Tuning a minibinder against a PrcB C-terminal domain

The starting design is a 71-residue minibinder that lays its second and third helices against a PrcB C-terminal domain-containing protein from unclassified Chloroflexota. The target sequence may cover just one domain of that protein. All structures here are modeled, so every effect on binding is a prediction and not a measurement.

Target: MAAVACGGAGAGVSDAQGIPFTDHGSTQQSEHEGAARIVVATDPQGTGLGPLASRDATRLYIAVFAGAQRTGGYDIRVLRIDRSGDTLKVSAVFSSPAAGAVTIQVLTSPARLVSIERRSAAGTRDVVLVDQSAVERARGTVPQSQP

Starting design: HSPAAFEERLYRRLRREYRREFGPPDPRTLRYIRAQAALAAAGLSDGDDDESLFEWQYRIILRRLRRYHNQ

Folding the sequences together gives this model.
């Protein structure tokens, strides 16, 4: 059901896959220890997750941060990215350890870097990060590239 | 290279720096250092600059290790 990224045979209004994105990987140890955060930049370095990708001038980089967690076993994964008017919506899964799982008992700060084609974000101004329950966890701004 | 190699290199460098700043780590501290190095290696995918990735993770974890020591 939800595992199929397909618009179906009908006239689905939203793209089943959304805006195509590249997953550049993640870290359990980002510098951000606050609440959830989303950062958009034209260079990976501007996101705070720079070492996860080399700069590509055709891309717009989006970092998502779950914030501080008490243990290992937490993750954040981008499920899809959609555009509505001036706003990019980044839908992510904030994963917790399974009940009863043995976890590493150290502070972690999960984060993930993705990118999209800059043209897919042309004209957008805002980005929102929503979780798997469609709750907004953070928002940020979309930078404008120089001509 | 491999996540295991990344983890081991990071563990050794953190252990060395801890010893330099604070003296020999006890077994509990060694487990903490190992855990942090293992977490840094987990979930990493290919990057174009392994050294940049290593130094980035090293700096973050060292800061946390110092905090751990002072608690």
């Amino acid at each position: 059901m939800a595992a199929v990224a397909c618009g179906g045979a009908g006239a689905g209004v939203s793209d089943a896959q959304g805006i195509p994105f590249t997953d550049h990987g993640s870290t359990q140890q980002s510098e951000h220890e606050g609440a959830a955060r989303i950062v958009v930049a034209t260079d990976p370095q501007g996101t705070g997750l720079g070492p996860l990708a080399s700069r590509d001038a055709t891309r717009l980089y989006i970092a998502v941060f779950a914030g501080a967690q008490r243990t290992g076993g937490y993750d954040i994964r981008v499920l899809r990215i959609d555009r509505s008017g001036d706003t990019l919506k980044v839908s992510a899964v904030f994963s917790s350890p399974a009940a009863g799982a043995v976890t590493i008992q150290v502070l972690t700060s999960p984060a993930r870097l993705v990118s999209i084609e800059r043209r897919s974000a042309a004209g957008t101004r805002d980005v929102v990060l929503v979780d798997q329950s469609a709750v907004e966890r953070a928002r940020g701004t979309v930078p404008q590239s120089q001509p | 290279h491999s996540p295991a190699a990344f983890e081991e290199r990071l563990y050794r460098r953190l252990r060395r720096e801890y010893r330099r700043e604070f003296g020999p780590p006890d077994p509990r501290t060694l487990r903490y250092i190992r855990a942090q190095a293992a977490l840094a290696a987990a979930g990493l995918s290919d990057g174009d600059d392994d050294e940049s990735l290593f130094e980035w993770q090293y700096r973050i974890i060292l800061r946390r290790l110092r905090r751990y020591h002072n608690q």

On the binder's helix 2, Y32 and Q36 rest against target V106, and L39 lies between target Q28 and I104. Q36 also hydrogen-bonds to target Q29, as the backbone of G43 does to target S26. On helix 3, L53 meets target P51, W56 covers target T27, L49, P51 and L52, and I60 and I61 lie along the target loop around Q29. Binder Q57 hydrogen-bonds to target T27 and Q29, R64 bonds to target Q29, S30 and S109, and both R64 and R67 form salt bridges with target E33.

Each mutant carries one or more substitutions in the binder and is compared with the baseline, the best design up to that point.

1. What does S52A do in helix 3? Predicted affinity stays about the same, and the baseline is unchanged. Serine and alanine both merely graze target P51. The serine hydroxyl has no bonding partner on the target, which probably explains why removing it matters so little.

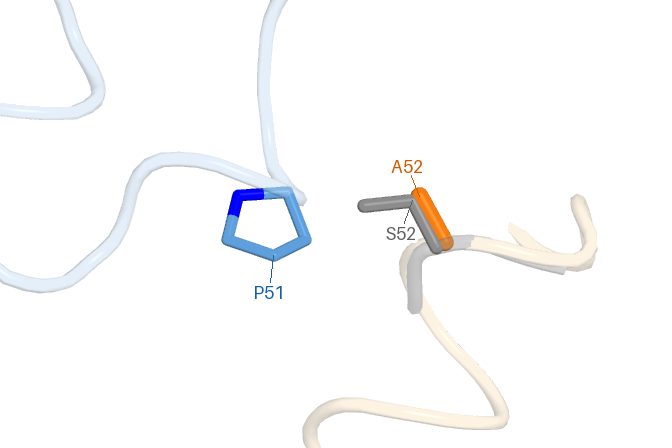
S52A beside target P51, with the old side chain in gray, the new one in orange and target residues in blue. Only one of the repeated predictions is pictured each time, with dashes for its possible hydrogen bonds; some don't hold up in repeat predictions, and the text doesn't count them.

2. How does I60N affect binding? It is predicted to weaken binding sharply and is dropped. The helix 3 isoleucine lies against target Q29, S30 and E31, while the asparagine mutant cannot be placed reliably, so its contacts are unknown. Polar residues still offer carbon-rich surfaces, and a plausible reading is that isoleucine covers these better than an amide can.

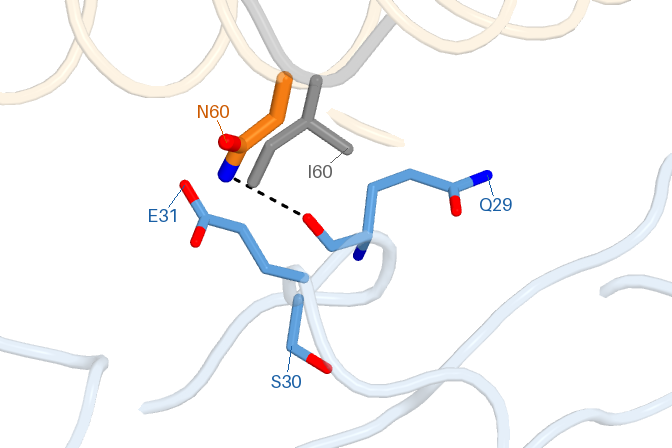
I60N with target Q29, S30 and E31.

3. What happens with Q36A and D48N together? Predicted affinity rises, and this mutant becomes the baseline. In helix 2, A36 gives up the glutamine's contact with target V106 and bonds to target Q29 through its backbone. In the binder's loop, D48 only brushed target S54, whereas N48 hydrogen-bonds to the backbone of target H24 and L52 and rests against L52. An amide can donate hydrogen bonds that a carboxylate cannot, which may help here. Binder R64 also settles against target E33 and lets go of Q29. Neither substitution can be credited alone.

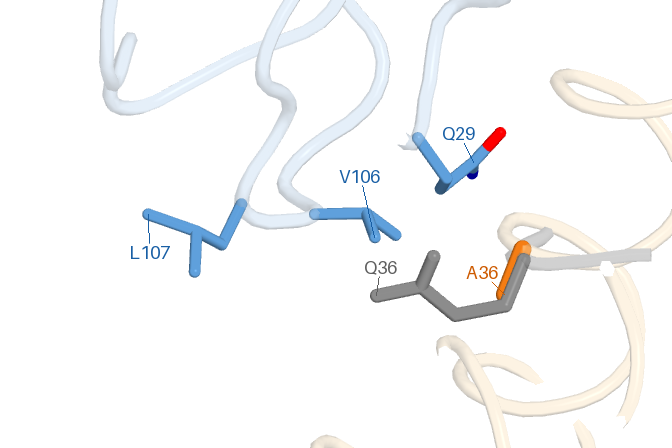
Q36A with target Q29, V106 and L107.

4. What follows from R64E in helix 3? The substitution is expected to reduce affinity and is not kept. Arginine forms a salt bridge with target E33, bonds to target S109 and the S30 backbone, and lies against L107. Glutamate loses all this and brings a negative charge close to E33, the likely reasons for the drop. Binder A36 also loses its bond to target Q29. Binder R63 picks up a salt bridge to E33, apparently without making up the difference.

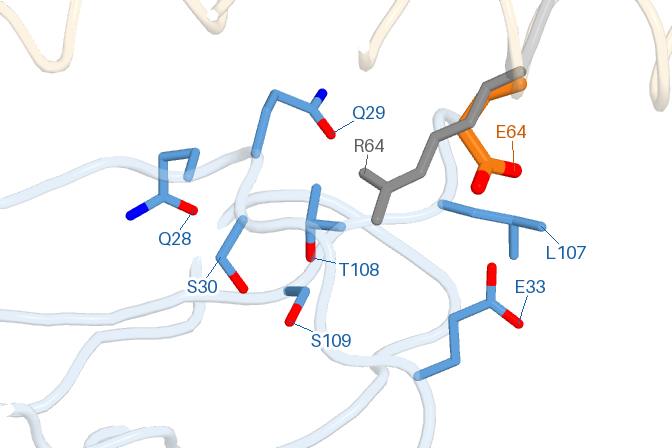
R64E among target S30, E33, L107 and S109.

5. How do Y32F and L39A fare in helix 2? The pair gives a predicted loss, so the baseline stands. Without the hydroxyl, residue 32 only skims target V106. L39 sat snugly against target Q28, I104 and V106, which alanine scarcely reaches. Binder A35 now leans on V106 and R64 regains its bond to target Q29, but the thinner cover over this largely nonpolar patch may outweigh both. Either substitution could be responsible.

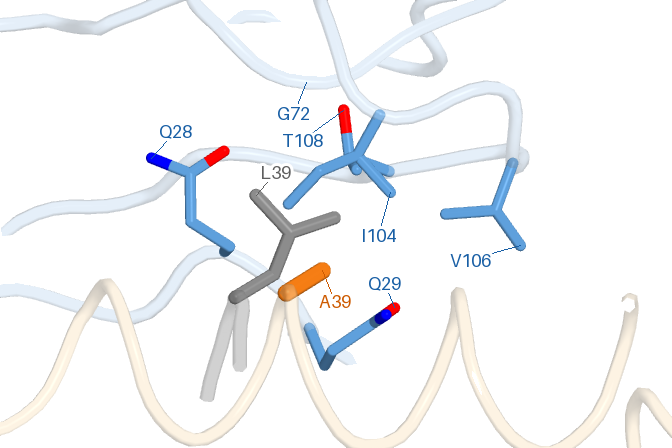
L39A with target Q28, Q29, I104 and V106.

6. What about L39A combined with L53V? Predicted binding is essentially unchanged, and the mutant is not adopted. A39 leaves target I104 and V106 but fits against Q28 and Q29. In helix 3, V53 sits more firmly on target P51 than the leucine did. Binder A35 again meets target V106, R63 forms a salt bridge with target E31, and R64 bonds to target Q29. These gains may offset the missing leucine, so L39 appears dispensable in at least one setting.

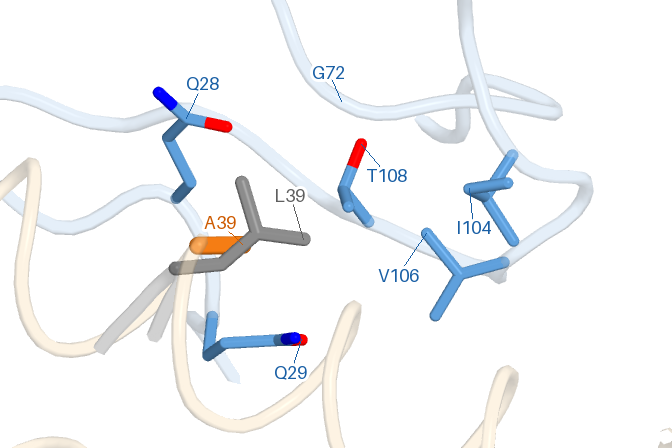
L39A beside target Q28, Q29, I104 and V106.

7. What is the effect of A40R with Q57M? Predicted affinity falls steeply, and both are discarded. Q57 in helix 3 bonds to target T27 and the Q29 backbone; methionine cannot reproduce those bonds and keeps no lasting contact. A40 in helix 2 just touched target Q29, and arginine finds no stable partner. Binder R64 also loses its bond to target S109 and its close fit against E33, although binder A36, A42 and D46 gain contacts. Losing the glutamine's bonds is a likely cause, but A40R may contribute.

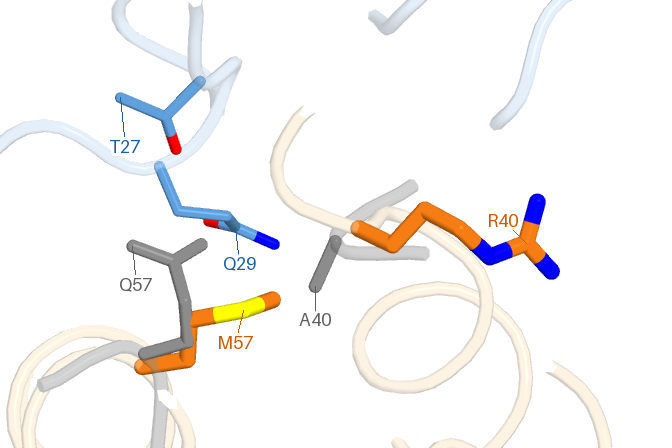
Q57M and A40R with target T27 and Q29.

8. How does helix 3 respond to L53M and Q57R? Together they are predicted to diminish binding greatly and are left behind. M53 lies closer against target P51 than leucine did, but R57 only brushes target S26, T27, Q29 and L52, without the glutamine's hydrogen bonds. Binder A36 loses its bond to target Q29, and L39 slips off target Q28. Both replacements for Q57 come with large predicted losses, suggesting that the amide's length and bonding pattern matter, though neither is tested alone.

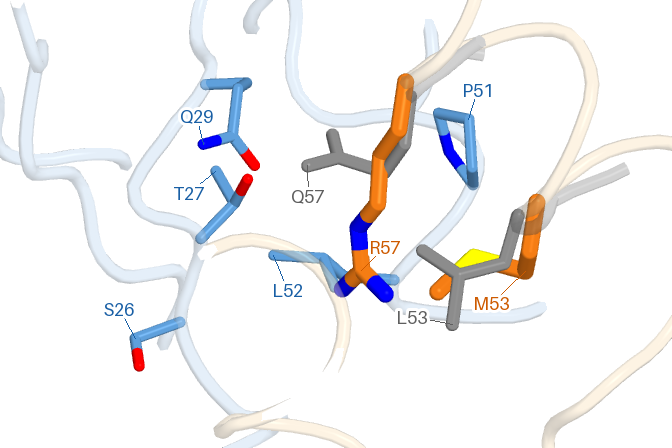
Q57R and L53M with target S26, T27, Q29, P51 and L52.

9. What does R63I change? It brings a predicted loss and is set aside. This helix 3 arginine only glances off target E31, and isoleucine makes no lasting contact. So small a difference does not explain the result well. Positive charge near target E31 and E33 may be useful even without a steady salt bridge.

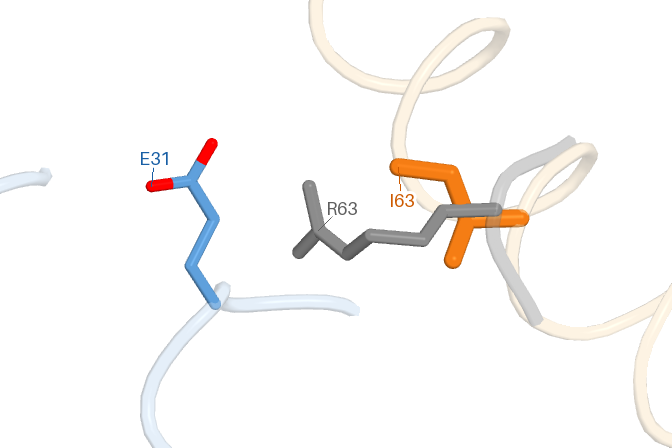
R63I near target E31.

10. What comes of G43S with S45E? The pair is expected to enhance affinity and joins the baseline. At position 43 in helix 2, serine extends a light touch on target S26 to T27 and Q28. In the binder's loop, E45 just reaches target G25, where serine had no regular contact. These faint additions hardly account for the gain. Serine may steady the helix better than glycine, but the two substitutions cannot be separated.

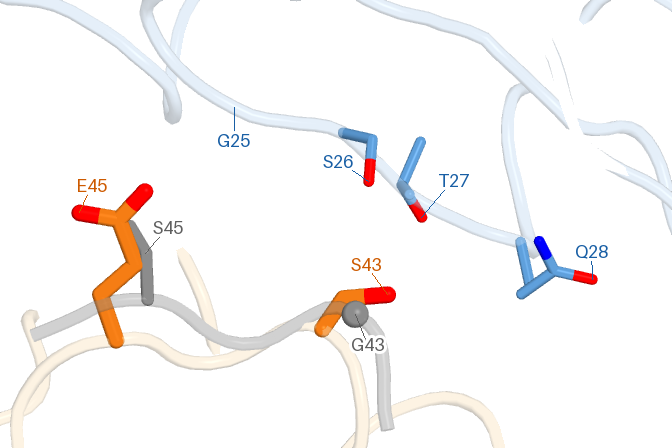
G43S and S45E along target G25, S26, T27 and Q28.

11. How do A35V and A40L play out in helix 2? The result is a large predicted loss, and the baseline holds. V35 presses against target I104 and V106, which alanine only grazed, while binder L39 loses its hold on I104. L40 gives up alanine's slight contact with target Q29 and gains nothing lasting. Branched valine may crowd the patch and keep L39 from seating, although A40L could share the blame.

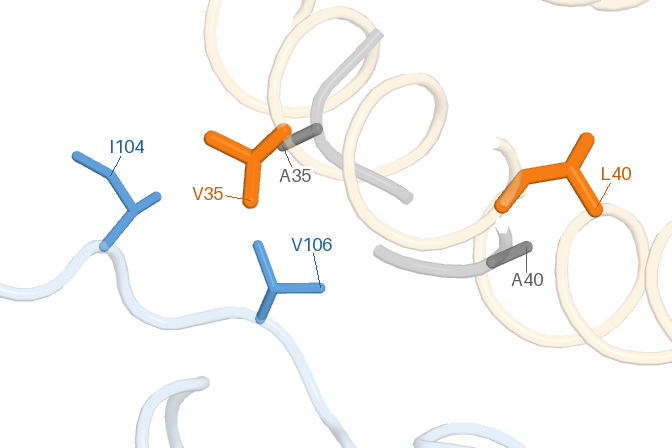
A35V and A40L with target I104 and V106.

12. What does A35G do on its own? It is predicted to strengthen binding and is carried into the baseline. Like alanine, glycine lightly touches target I104 and V106, but binder L39 now also reaches target G72. Glycine usually costs helix stability, yet removing the methyl group may let helix 2 settle closer. That reading also fits the crowding proposed for valine.

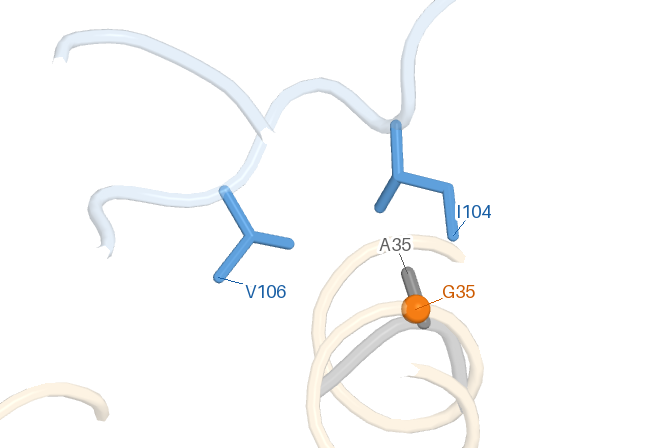
A35G beside target I104 and V106.

13. Where do I60T and R64M lead? Predicted affinity falls, and neither helix 3 substitution is retained. T60 still lies against target Q29, S30 and E31. M64 only skims target S30, losing the salt bridge to E33, the bonds to S30 and S109, and the contact with L107. Binder A36 gains a contact with target V106. The missing arginine network is the more visible cause, though the smaller, more polar threonine may also cost something.

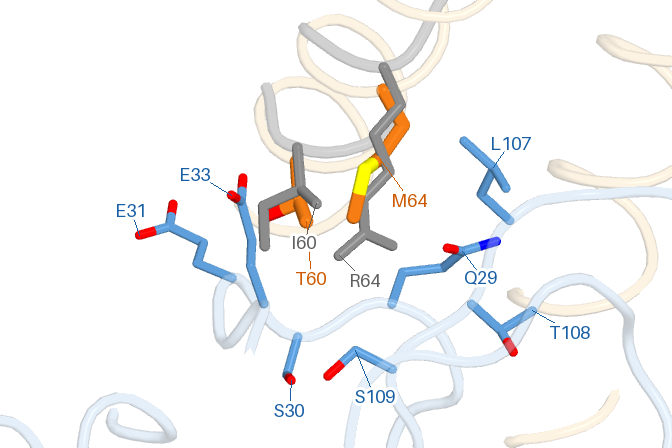
R64M and I60T with target Q29, S30, E31, E33, L107 and S109.

14. What happens when A36N accompanies L39V in helix 2? The mutant is predicted to weaken binding and does not replace the baseline. N36 bonds to target Q29 and rests on V106, much as the original glutamine did. V39 keeps target Q28, I104 and V106 and adds Q29 and T108, but no longer reaches G72. Binder R64 comes away from target L107. The new contacts may come at the price of a poorer overall fit, and the loss cannot be assigned to either substitution.

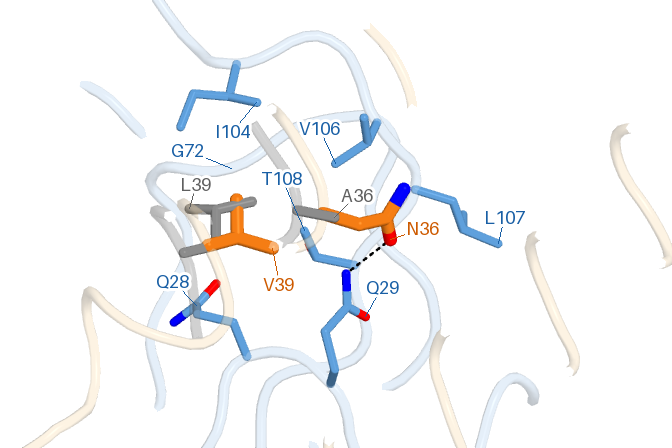
L39V and A36N with target Q28, Q29, G72, I104, V106 and T108.

15. How does L39A behave alongside I60L? Predicted affinity drops a long way, and the pair is rejected. A39 retains target Q28 but loses G72, I104 and V106. L60 meets the same target residues as isoleucine: Q29, S30 and E31. Unlike in mutant 6, no new contacts compensate, and with glycine at binder position 35 the nonpolar patch may be left poorly covered. Leucine's different branching at position 60 could matter too.

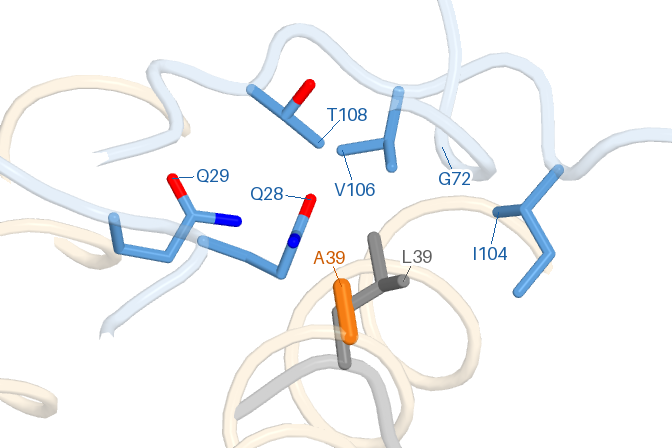
L39A with target Q28, G72, I104 and V106.

16. What results from L39H and R64H? They are expected to reduce affinity severely, so the baseline remains. H39 keeps target Q28, G72 and I104 but loses V106. H64 bonds to target Q29 and stays against L107, yet loses the links to E33, S30 and S109. Histidine is more polar than leucine, and it is shorter than arginine and mostly uncharged, so it may suit neither site.

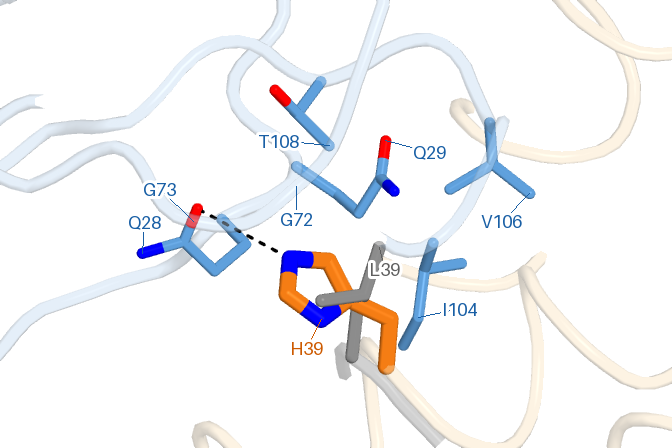
L39H among target Q28, G72, I104 and V106.

The best design overall is mutant 12, which carries A35G, Q36A, G43S, S45E and D48N. It is predicted to bind far better than the starting design, and its interface is modeled with confidence. Binder S43 rests against target T27 in this model, while the N48 bonds seen in mutant 3 are not among the main contacts.

Final design: HSPAAFEERLYRRLRREYRREFGPPDPRTLRYIRGAAALAAASLEDGNDDESLFEWQYRIILRRLRRYHNQ

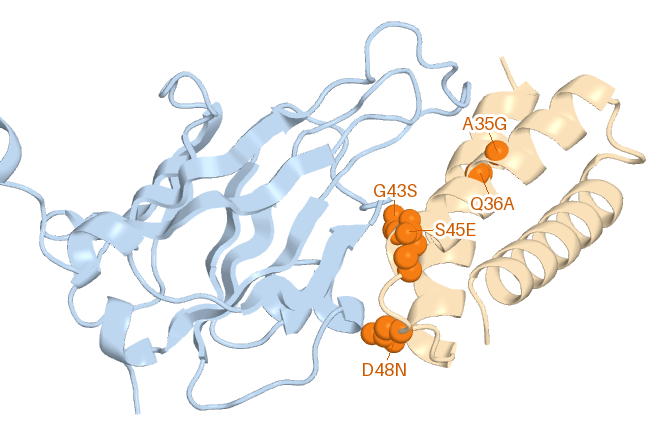
The whole final complex, with the target in pale blue, the binder in pale orange and side chains that differ from the start as orange spheres.

What does this target want from a binder? On helix 3, the predictions favor glutamine at 57 to bond with target T27 and Q29, isoleucine at 60 to cover the Q29 to E31 loop, and arginine at 64 to link E33, S30 and S109. Arginine is also preferred at 63, while position 52 accepts serine or alanine. Binder W56, I61 and R67 contribute aromatic cover, nonpolar contact and a salt bridge, but are never varied.

On helix 2, the predictions favor glycine at 35 and leucine at 39, fitted against target G72, I104 and V106, with Y32 alongside. Alanine at 36 with asparagine at 48, and serine at 43 with glutamate at 45, are supported only as pairs. The models argue against negative charge at 64, asparagine at 60 and removing the positive charge at 63. With less certainty, because those substitutions come in pairs, they also disfavor replacing Q57 or adding bulk at 35 and 40.